# Tuning an antibody against YhbY, edit by edit

The starting design is an antibody Fv that sits across a helix of the ribosome assembly RNA-binding protein YhbY from a Marinimicrobia bacterium. Nothing was tested at the bench, so all structures and changes in binding are model predictions.

Target: MEINSKQKQLLKGVAHNTKPSIIIGKDGLTPGTLQSIKKALESKELIKIKFNAFKDSKNELAKNIELETKSSIISKIGNVFIYFRQNPDIEKRKYFLDKEI

Starting design: VH: EVQLQESGPSLVKPSQTLSLTCSVTGDPFPTLAWSWIRKFPGNKLEYMGYIAYDGDTRYHPSLKSRISITRDTSKNQYYLQLNSVTTEDTATYYCARASLFYWGQGTSVTVSS VL: DIVLTQSPATLSVTPGDSVSLSCRASQSIDDDLHWYQQKSHESPRLLIKYASERASGIPSRFSGSGSGTDFTLSINSVETEDFGMYFCQQSYNTRFTFGGGTKLEIK

Predicted structure:
Amino acid sequence: MEINSKQKQLLKGVAHNTKPSIIIGKDGLTPGTLQSIKKALESKELIKIKFNAFKDSKNELAKNIELETKSSIISKIGNVFIYFRQNPDIEKRKYFLDKEI
Amino acid sequence: EVQLQESGPSLVKPSQTLSLTCSVTGDPFPTLAWSWIRKFPGNKLEYMGYIAYDGDTRYHPSLKSRISITRDTSKNQYYLQLNSVTTEDTATYYCARASLFYWGQGTSVTVSS
Amino acid sequence: DIVLTQSPATLSVTPGDSVSLSCRASQSIDDDLHWYQQKSHESPRLLIKYASERASGIPSRFSGSGSGTDFTLSINSVETEDFGMYFCQQSYNTRFTFGGGTKLEIK
Repeated sequence: MEINSKQKQLLKGVAHNTKPSIIIGKDGLTPGTLQSIKKALESKELIKIKFNAFKDSKNELAKNIELETKSSIISKIGNVFIYFRQNPDIEKRKYFLDKEI
Repeated sequence: EVQLQESGPSLVKPSQTLSLTCSVTGDPFPTLAWSWIRKFPGNKLEYMGYIAYDGDTRYHPSLKSRISITRDTSKNQYYLQLNSVTTEDTATYYCARASLFYWGQGTSVTVSS
Repeated sequence: DIVLTQSPATLSVTPGDSVSLSCRASQSIDDDLHWYQQKSHESPRLLIKYASERASGIPSRFSGSGSGTDFTLSINSVETEDFGMYFCQQSYNTRFTFGGGTKLEIK
């Protein structure tokens, strides 16, 4: 699901004060870390990922996460990136992106 | 240093399947996605799609019925198949890291009878 | 899809001239705009990432600016090796698109 700019602005407001769900450390974007990100997106839909390492490569790795998880980057501030992926199961959704938003 | 090399036939007949290989060496990031791009005569570039670390793919909508991107992780090779080609598929084909910050040298493919 | 419109299509200059190349996006793409150089029979070479960050090994005569919809690649004092095609590319979403290119040629 692609998120338009109005939906991104709504999600940015909701993400304020959200604690990081995933931290990228010196081991980098490992298969295990990637799986943790996928699980977090499935349960929470809106997650915050912080880079404690690989800061020079953070933008490339952040884009790769978007591709690997089929999520959308909503916001980036410093070493923190906010991702959204709507759960396809309506019963599991936490956020409803109405057409009228 | 990461290096990417495309290989495959330089001439393919219309209606056949174009098959290309991308060989990757020196990549330090095991979970990166890999992309295919082509450049048409006249210098227009088209992003064709990518294959993710878990094997999932995403394709340009205009190609979705004809394209397949696959991989062999034991060989660090990524493959492009494009079915039912026409002369409009004549292009230089590139593989790249998903960010598109690292590109192969490209391989020129002509579709002609 | 996000359309990137590059202008001019062709720019004829003498070595030593300074030039600016334009890329305009059909919607705001923040700073998710990258610039590439491509010479005849070569692969694209990344020059500028994220609107303004020079890629490793790129000479300081290349610079990028802009955000949102309007982006500029500047080349101060063009050198003979700089002639060729220049493309912009957006990564705002995963449906990456490219501009049509600007050809920088010797006058």

The prefixes H: and L: mark the antibody's heavy and light chains, and unprefixed residues belong to the target. Numbering runs sequentially along each chain rather than following an antibody scheme.

The helix spans Asn59 to Glu68. CDR-H1 meets it at Asn64, CDR-H2 at Leu67 and Glu68, CDR-H3 at Glu60 and CDR-L3 at Lys63. Farther out, H:Asp54 pairs with Lys38, while L:Asp31 and L:Asp32 pair with Lys76. Each variant is built on the best design so far and compared with it.

## 1. What does H:Tyr53→Asp do in CDR-H2?

Predicted affinity decreases, so the tyrosine stays. Its ring lies against Pro31 and Leu34, a nonpolar patch on a neighbouring helix. Aspartate keeps the backbone hydrogen bond to Glu68 but loses that packing, probably because it is too short and polar to cover the patch.

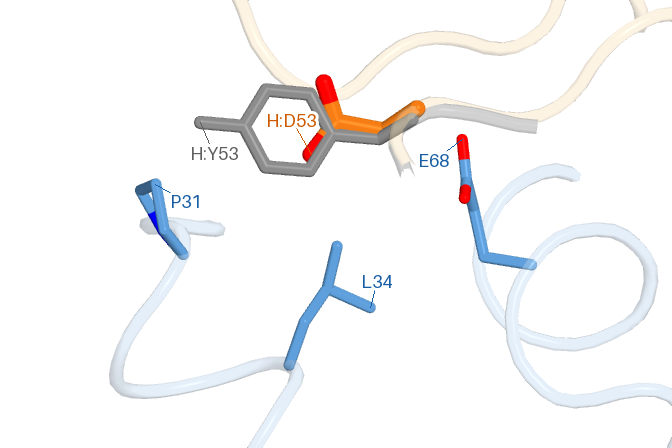
H:Tyr53→Asp near Pro31, Leu34 and Glu68, with the old side chain gray, the new one orange and target residues blue. Only one of the repeated predictions is pictured each time, with dashes for its possible hydrogen bonds; a bond that most other predictions lack is treated as absent in the text.

## 2. How does H:Asp56→Ile fare in the same loop?

The calculation strongly disfavors it, and it is dropped. The aspartate rests against Lys70, in a target loop. With isoleucine the model cannot place the antibody reliably, so there are no new contacts to explain the result.

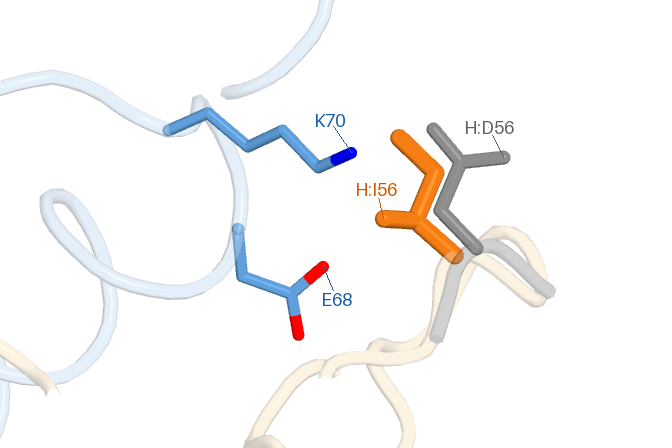
H:Asp56→Ile beside Glu68 and Lys70.

## 3. What follows from H:Phe29→Tyr in CDR-H1?

The edit is predicted to be neutral and is not kept. Phenylalanine touches Phe54 and Leu61, whereas tyrosine, with its added hydroxyl, touches only Phe54. This ring's contact with Leu61 appears to count for little.

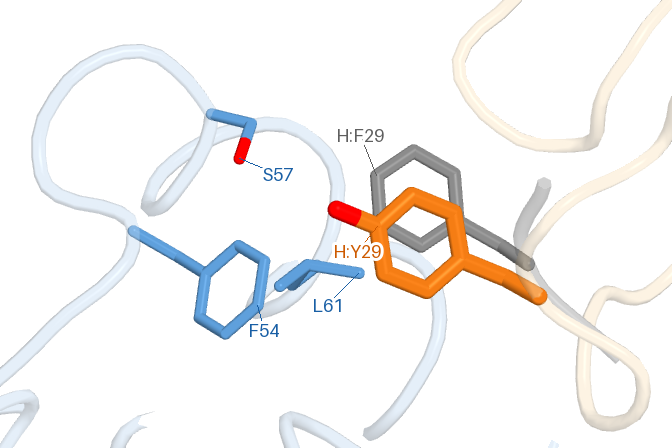
H:Phe29→Tyr with Phe54, Ser57 and Leu61.

## 4. What happens when H:Ala52→Tyr is paired with L:Tyr50→Val?

Predicted affinity is much lower, and neither edit is kept. In CDR-H2, the tyrosine extends alanine's contact with Glu68 to Leu67 and Lys70, but H:Tyr50 loses its hydrogen bond to the Leu67 backbone and H:Asp54 its salt bridge to Lys38. In CDR-L2, valine still touches Asn59 but cannot hydrogen-bond to its backbone as tyrosine did.

The added bulk may push CDR-H2 out of place, though the effects of the two edits cannot be separated.

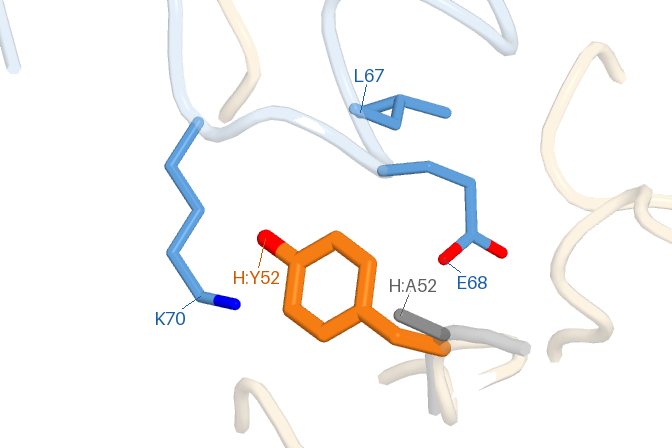
H:Ala52→Tyr with Leu67, Glu68 and Lys70.

## 5. What does H:Phe101→Tyr change in CDR-H3?

Predicted affinity holds level, so phenylalanine remains. It has no consistent target contact, while tyrosine reaches Asn59 and Glu60. Other contacts shift too: H:Tyr102 meets Glu60, and CDR-L3 lets go of Glu66 and Glu2. The gains and losses may simply cancel.

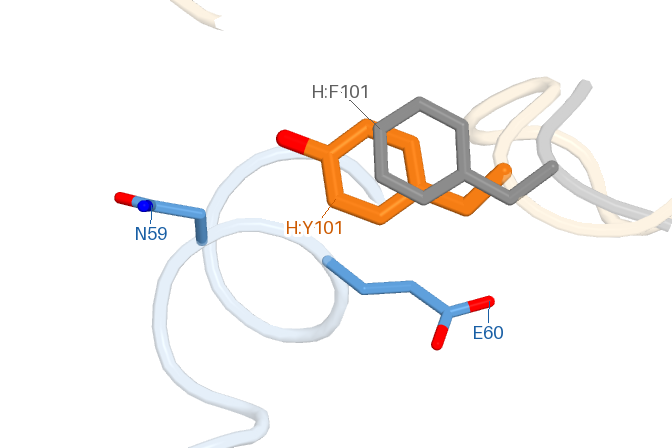
H:Phe101→Tyr next to Asn59 and Glu60.

## 6. What about H:Phe29→Ser?

The calculation neither favors nor disfavors it, and the design stays as it is. Serine gives up the packing on Phe54 and Leu61, while nearby H:Thr31 picks up Leu29 and Leu34. Taken with the tyrosine variant, this suggests that even a snug-looking hydrophobic contact can be dispensable.

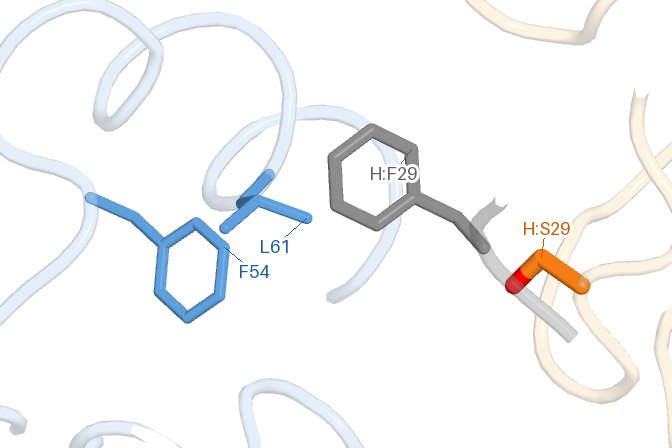
H:Phe29→Ser with Phe54 and Leu61.

## 7. How does the charge reversal L:Arg95→Asp play out in CDR-L3?

It is predicted to be neutral and is set aside. Arginine lies against Glu2, and aspartate puts a like charge there instead. Glu2 sits in a loop at the start of the target chain, where mobility and water may soften the repulsion.

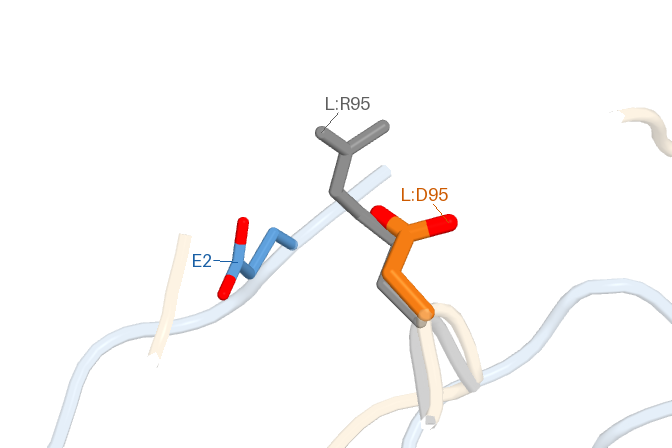
L:Arg95→Asp near Glu2.

## 8. What comes of L:Ser91→Arg, also in CDR-L3?

The edit is predicted to be deleterious, so serine stays. The backbone hydrogen bond to Lys63 survives, but the arginine now brings its positive charge up against that lysine. L:Asp32 also loses its salt bridge to Lys76. Repulsion and crowding beside the central helix are plausible causes.

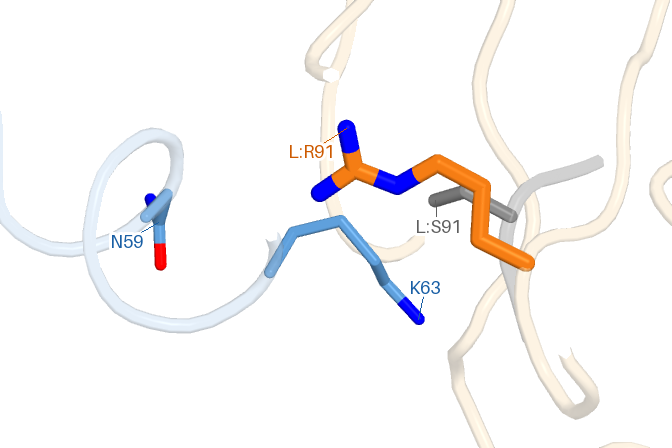
L:Ser91→Arg with Asn59 and Lys63.

## 9. What is the effect of H:Arg97→Lys in CDR-H3?

Predicted affinity is lower, and arginine is retained. Both side chains form a salt bridge with Glu60, but in the variant H:Ser99 no longer hydrogen-bonds to that glutamate. Charge alone seems insufficient: arginine's broad, flat guanidinium group may hold Glu60 in a way that lysine's amine cannot.

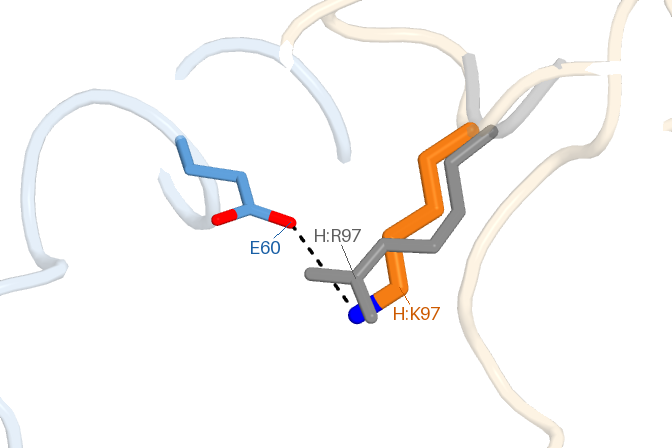
H:Arg97→Lys facing Glu60.

## 10. Where does H:Leu32→Phe in CDR-H1 lead?

Predicted affinity increases, making this the best design so far. Leucine touches only Asn64, whereas phenylalanine also reaches Glu60 and Leu61, a turn away along the helix. The ring probably fills spare room, covering the leucine and the nonpolar stem of the glutamate.

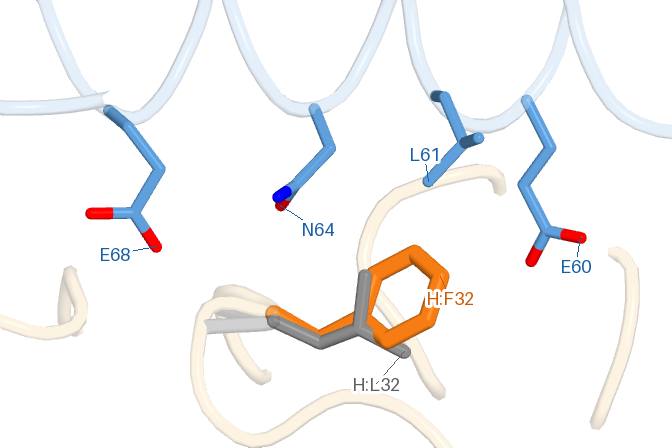
H:Leu32→Phe with Glu60, Leu61, Asn64 and Glu68.

## 11. What does H:Ser99→Met do in CDR-H3?

The calculation rates it about even, so it is not adopted. Methionine gives up serine's hydrogen bond to Glu60 but lies along both Glu60 and Lys63. That hydrogen bond seems replaceable by packing, so its loss may not be what hurt the H:Arg97→Lys variant.

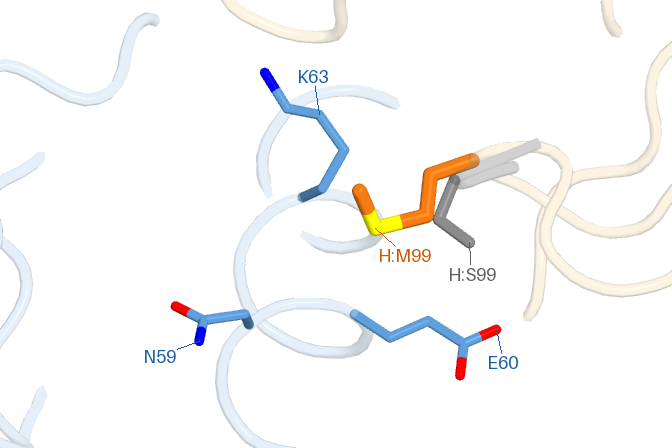
H:Ser99→Met among Asn59, Glu60 and Lys63.

## 12. How does H:Asp56→Tyr compare?

It is predicted to be beneficial and joins H:Phe32 in the best design so far. By now the aspartate forms a salt bridge with Lys70, which tyrosine gives up while still packing on the lysine. Elsewhere, H:Pro30 comes to touch Pro31, and H:Phe101 to touch Glu60.

An aromatic face can suit a lysine's long chain and charged tip. Since isoleucine fared so poorly here on the starting design, the ring's shape probably matters more than hydrophobicity alone.

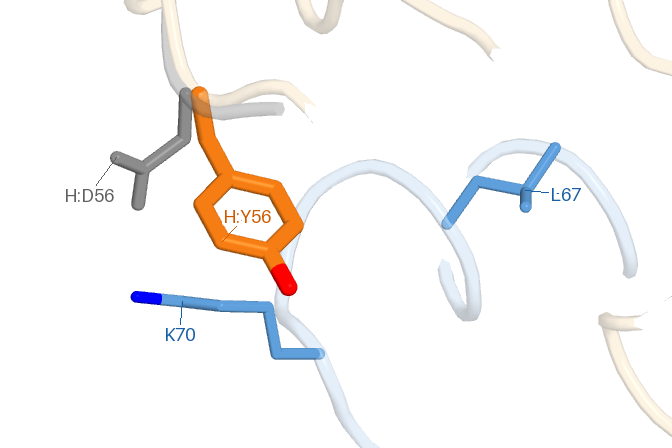
H:Asp56→Tyr beside Leu67 and Lys70.

## 13. What happens with H:Phe101→Ser?

Predicted affinity falls, and the edit is discarded. Serine replaces the ring's packing on Glu60 with a hydrogen bond, and H:Phe29 slips off Leu61. The new bond apparently does not make up for the ring, which may also help support CDR-H3.

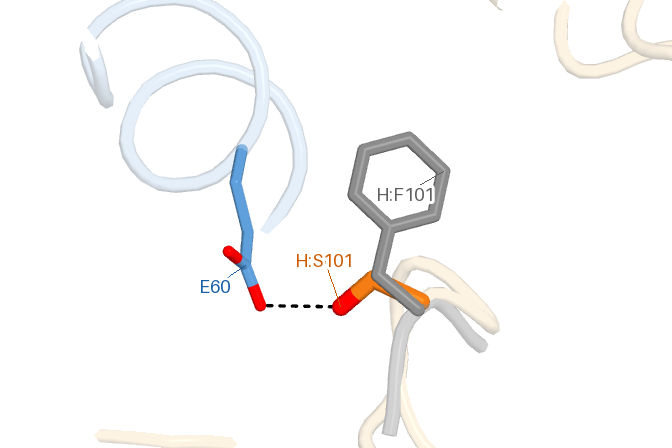
H:Phe101→Ser next to Glu60.

## 14. How do H:Tyr50→Phe and L:Phe96→Gln fare together?

The pair is disfavored by the calculation and left behind. In CDR-H2, phenylalanine still packs on Leu67 but lacks the hydroxyl that bonded to its backbone. In CDR-L3, glutamine only grazes Lys63, where the ring had rested. Each edit loosens a hold on the central helix, and either or both could be responsible.

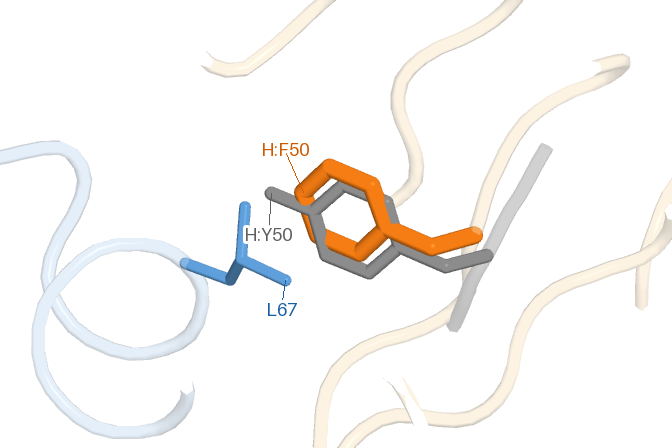
H:Tyr50→Phe against Leu67.

## 15. What results from H:Phe32→Asn with H:Asp54→Lys?

Predicted affinity drops sharply, so both are rejected. The model finds no dependable placement, leaving only the old contacts as clues. Asparagine removes the ring that covered Glu60, Leu61 and Asn64, and lysine puts a positive charge where aspartate paired with Lys38. Both could hurt, but their shares are unknown.

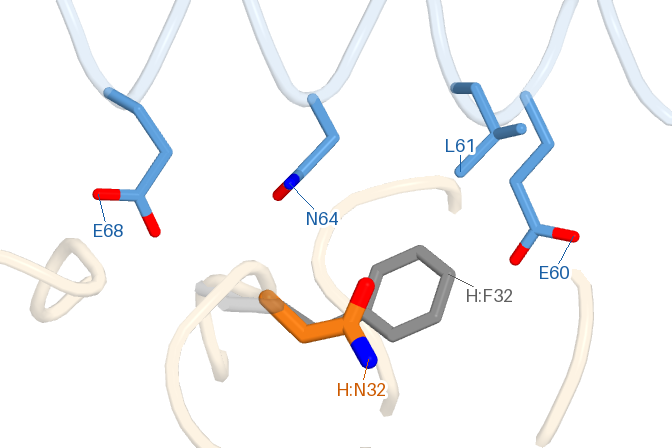
H:Phe32→Asn with Glu60, Leu61, Asn64 and Glu68, the variant overlaid on the earlier design's pose.

## 16. What do H:Pro30→Gln and L:Tyr50→Ala do in combination?

Predicted affinity is higher, and both are carried forward. In CDR-H1, proline touched only Pro31. Glutamine instead lies against Gly28, Leu29 and Leu61 and hydrogen-bonds to the Leu29 backbone, while H:Thr31 gains a backbone-to-backbone bond with Leu29. In CDR-L2, alanine loses tyrosine's hydrogen bond to Asn59 and hardly reaches that residue.

Replacing the rigid proline may let CDR-H1 settle against the target loop's exposed backbone. Neither edit was tried alone, however, so the credit belongs to the pair.

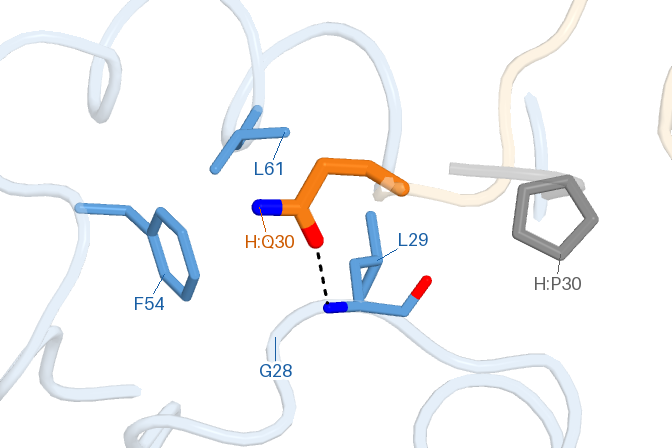
H:Pro30→Gln with Gly28, Leu29, Phe54 and Leu61, the old binder overlaid on the new pose.

## 17. What follows from H:Thr31→Phe with H:Ser99→Pro?

The combination is predicted to be strongly deleterious and is not kept. In CDR-H1, phenylalanine spreads over Leu29, Thr30, Pro31 and Leu34, but threonine's hydrogen bonds to Leu29 disappear, as does the one from H:Gln30. In CDR-H3, proline keeps the packing on Glu60 and Lys63 but loses the hydrogen bond to Glu60.

Methionine lost that same bond at no predicted cost, which hints that the trouble lies in CDR-H1. Proline could also distort CDR-H3, so the cause remains open.

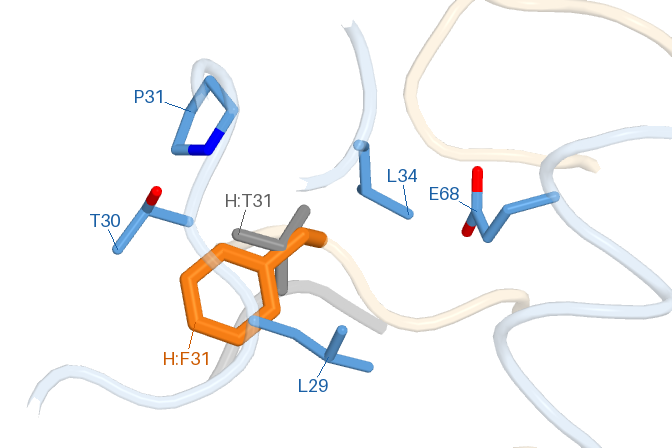
H:Thr31→Phe with Leu29, Thr30, Pro31, Leu34 and Glu68.

## 18. And what of H:Phe101→Leu?

The calculation disfavors it, so phenylalanine stays. Leucine still touches Glu60, yet over in CDR-H1, H:Gln30 loses its hydrogen bond to Leu29 and its contact with Leu61, and H:Thr31 loses its backbone-to-backbone bond. With tyrosine neutral and both serine and leucine disfavored, an aromatic ring here may help seat the heavy chain on the target.

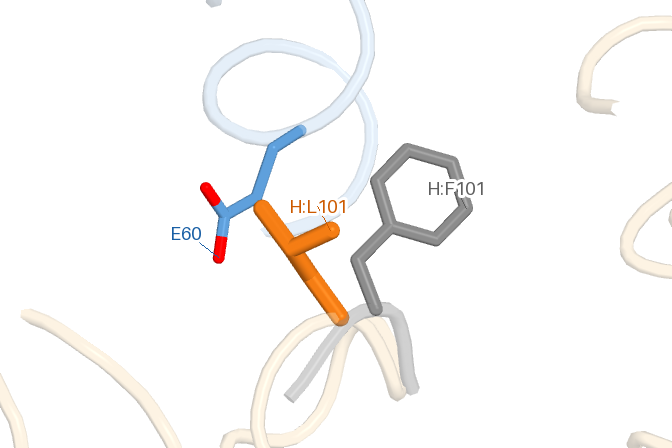
H:Phe101→Leu next to Glu60.

## What this target wants from a binder

The best design overall is variant 16, which carries H:Pro30→Gln, H:Leu32→Phe, H:Asp56→Tyr and L:Tyr50→Ala. Its predicted affinity is much higher than the starting design's, and the model is confident of its interface.

Final design: VH: EVQLQESGPSLVKPSQTLSLTCSVTGDPFQTFAWSWIRKFPGNKLEYMGYIAYDGYTRYHPSLKSRISITRDTSKNQYYLQLNSVTTEDTATYYCARASLFYWGQGTSVTVSS VL: DIVLTQSPATLSVTPGDSVSLSCRASQSIDDDLHWYQQKSHESPRLLIKAASERASGIPSRFSGSGSGTDFTLSINSVETEDFGMYFCQQSYNTRFTFGGGTKLEIK

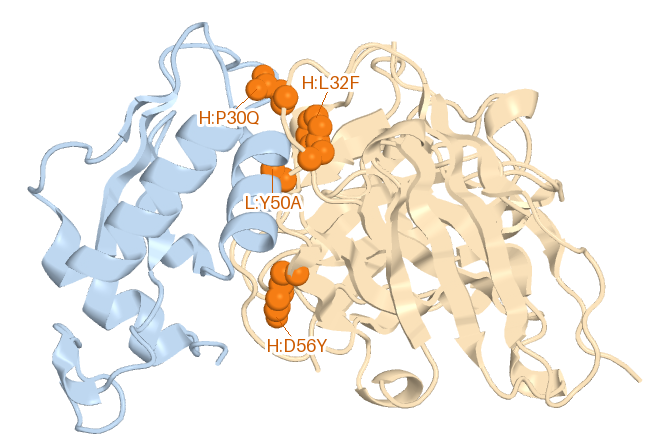
The final complex, with the target pale blue, the binder pale orange and the side chains that differ from the start as orange spheres.

The predictions favor a binder that covers the helix from Glu60 to Glu68, largely with heavy-chain residues. They favor phenylalanine at H:32 over Glu60, Leu61 and Asn64, arginine at H:97 to pair with Glu60, and an aromatic ring at H:101 beside it. On the flank, they favor tyrosine at H:53 against Pro31 and tyrosine at H:56 along Lys70.

Other preferences are less certain because they come from paired edits. H:Gln30 and H:Thr31 appear suited to bonding with the Leu29 backbone, and H:Tyr50 with that of Leu67. The same caution applies to keeping H:52 small, H:54 acidic opposite Lys38, and L:96 aromatic against Lys63. There is more latitude at H:29 and L:95, and H:99 accepts serine or methionine.

The calculations argue against arginine at L:91 next to Lys63, lysine at H:97, isoleucine at H:56, aspartate at H:53, and serine or leucine at H:101. They also suggest avoiding bulk that gains surface contact at the expense of existing hydrogen bonds to the target's backbone.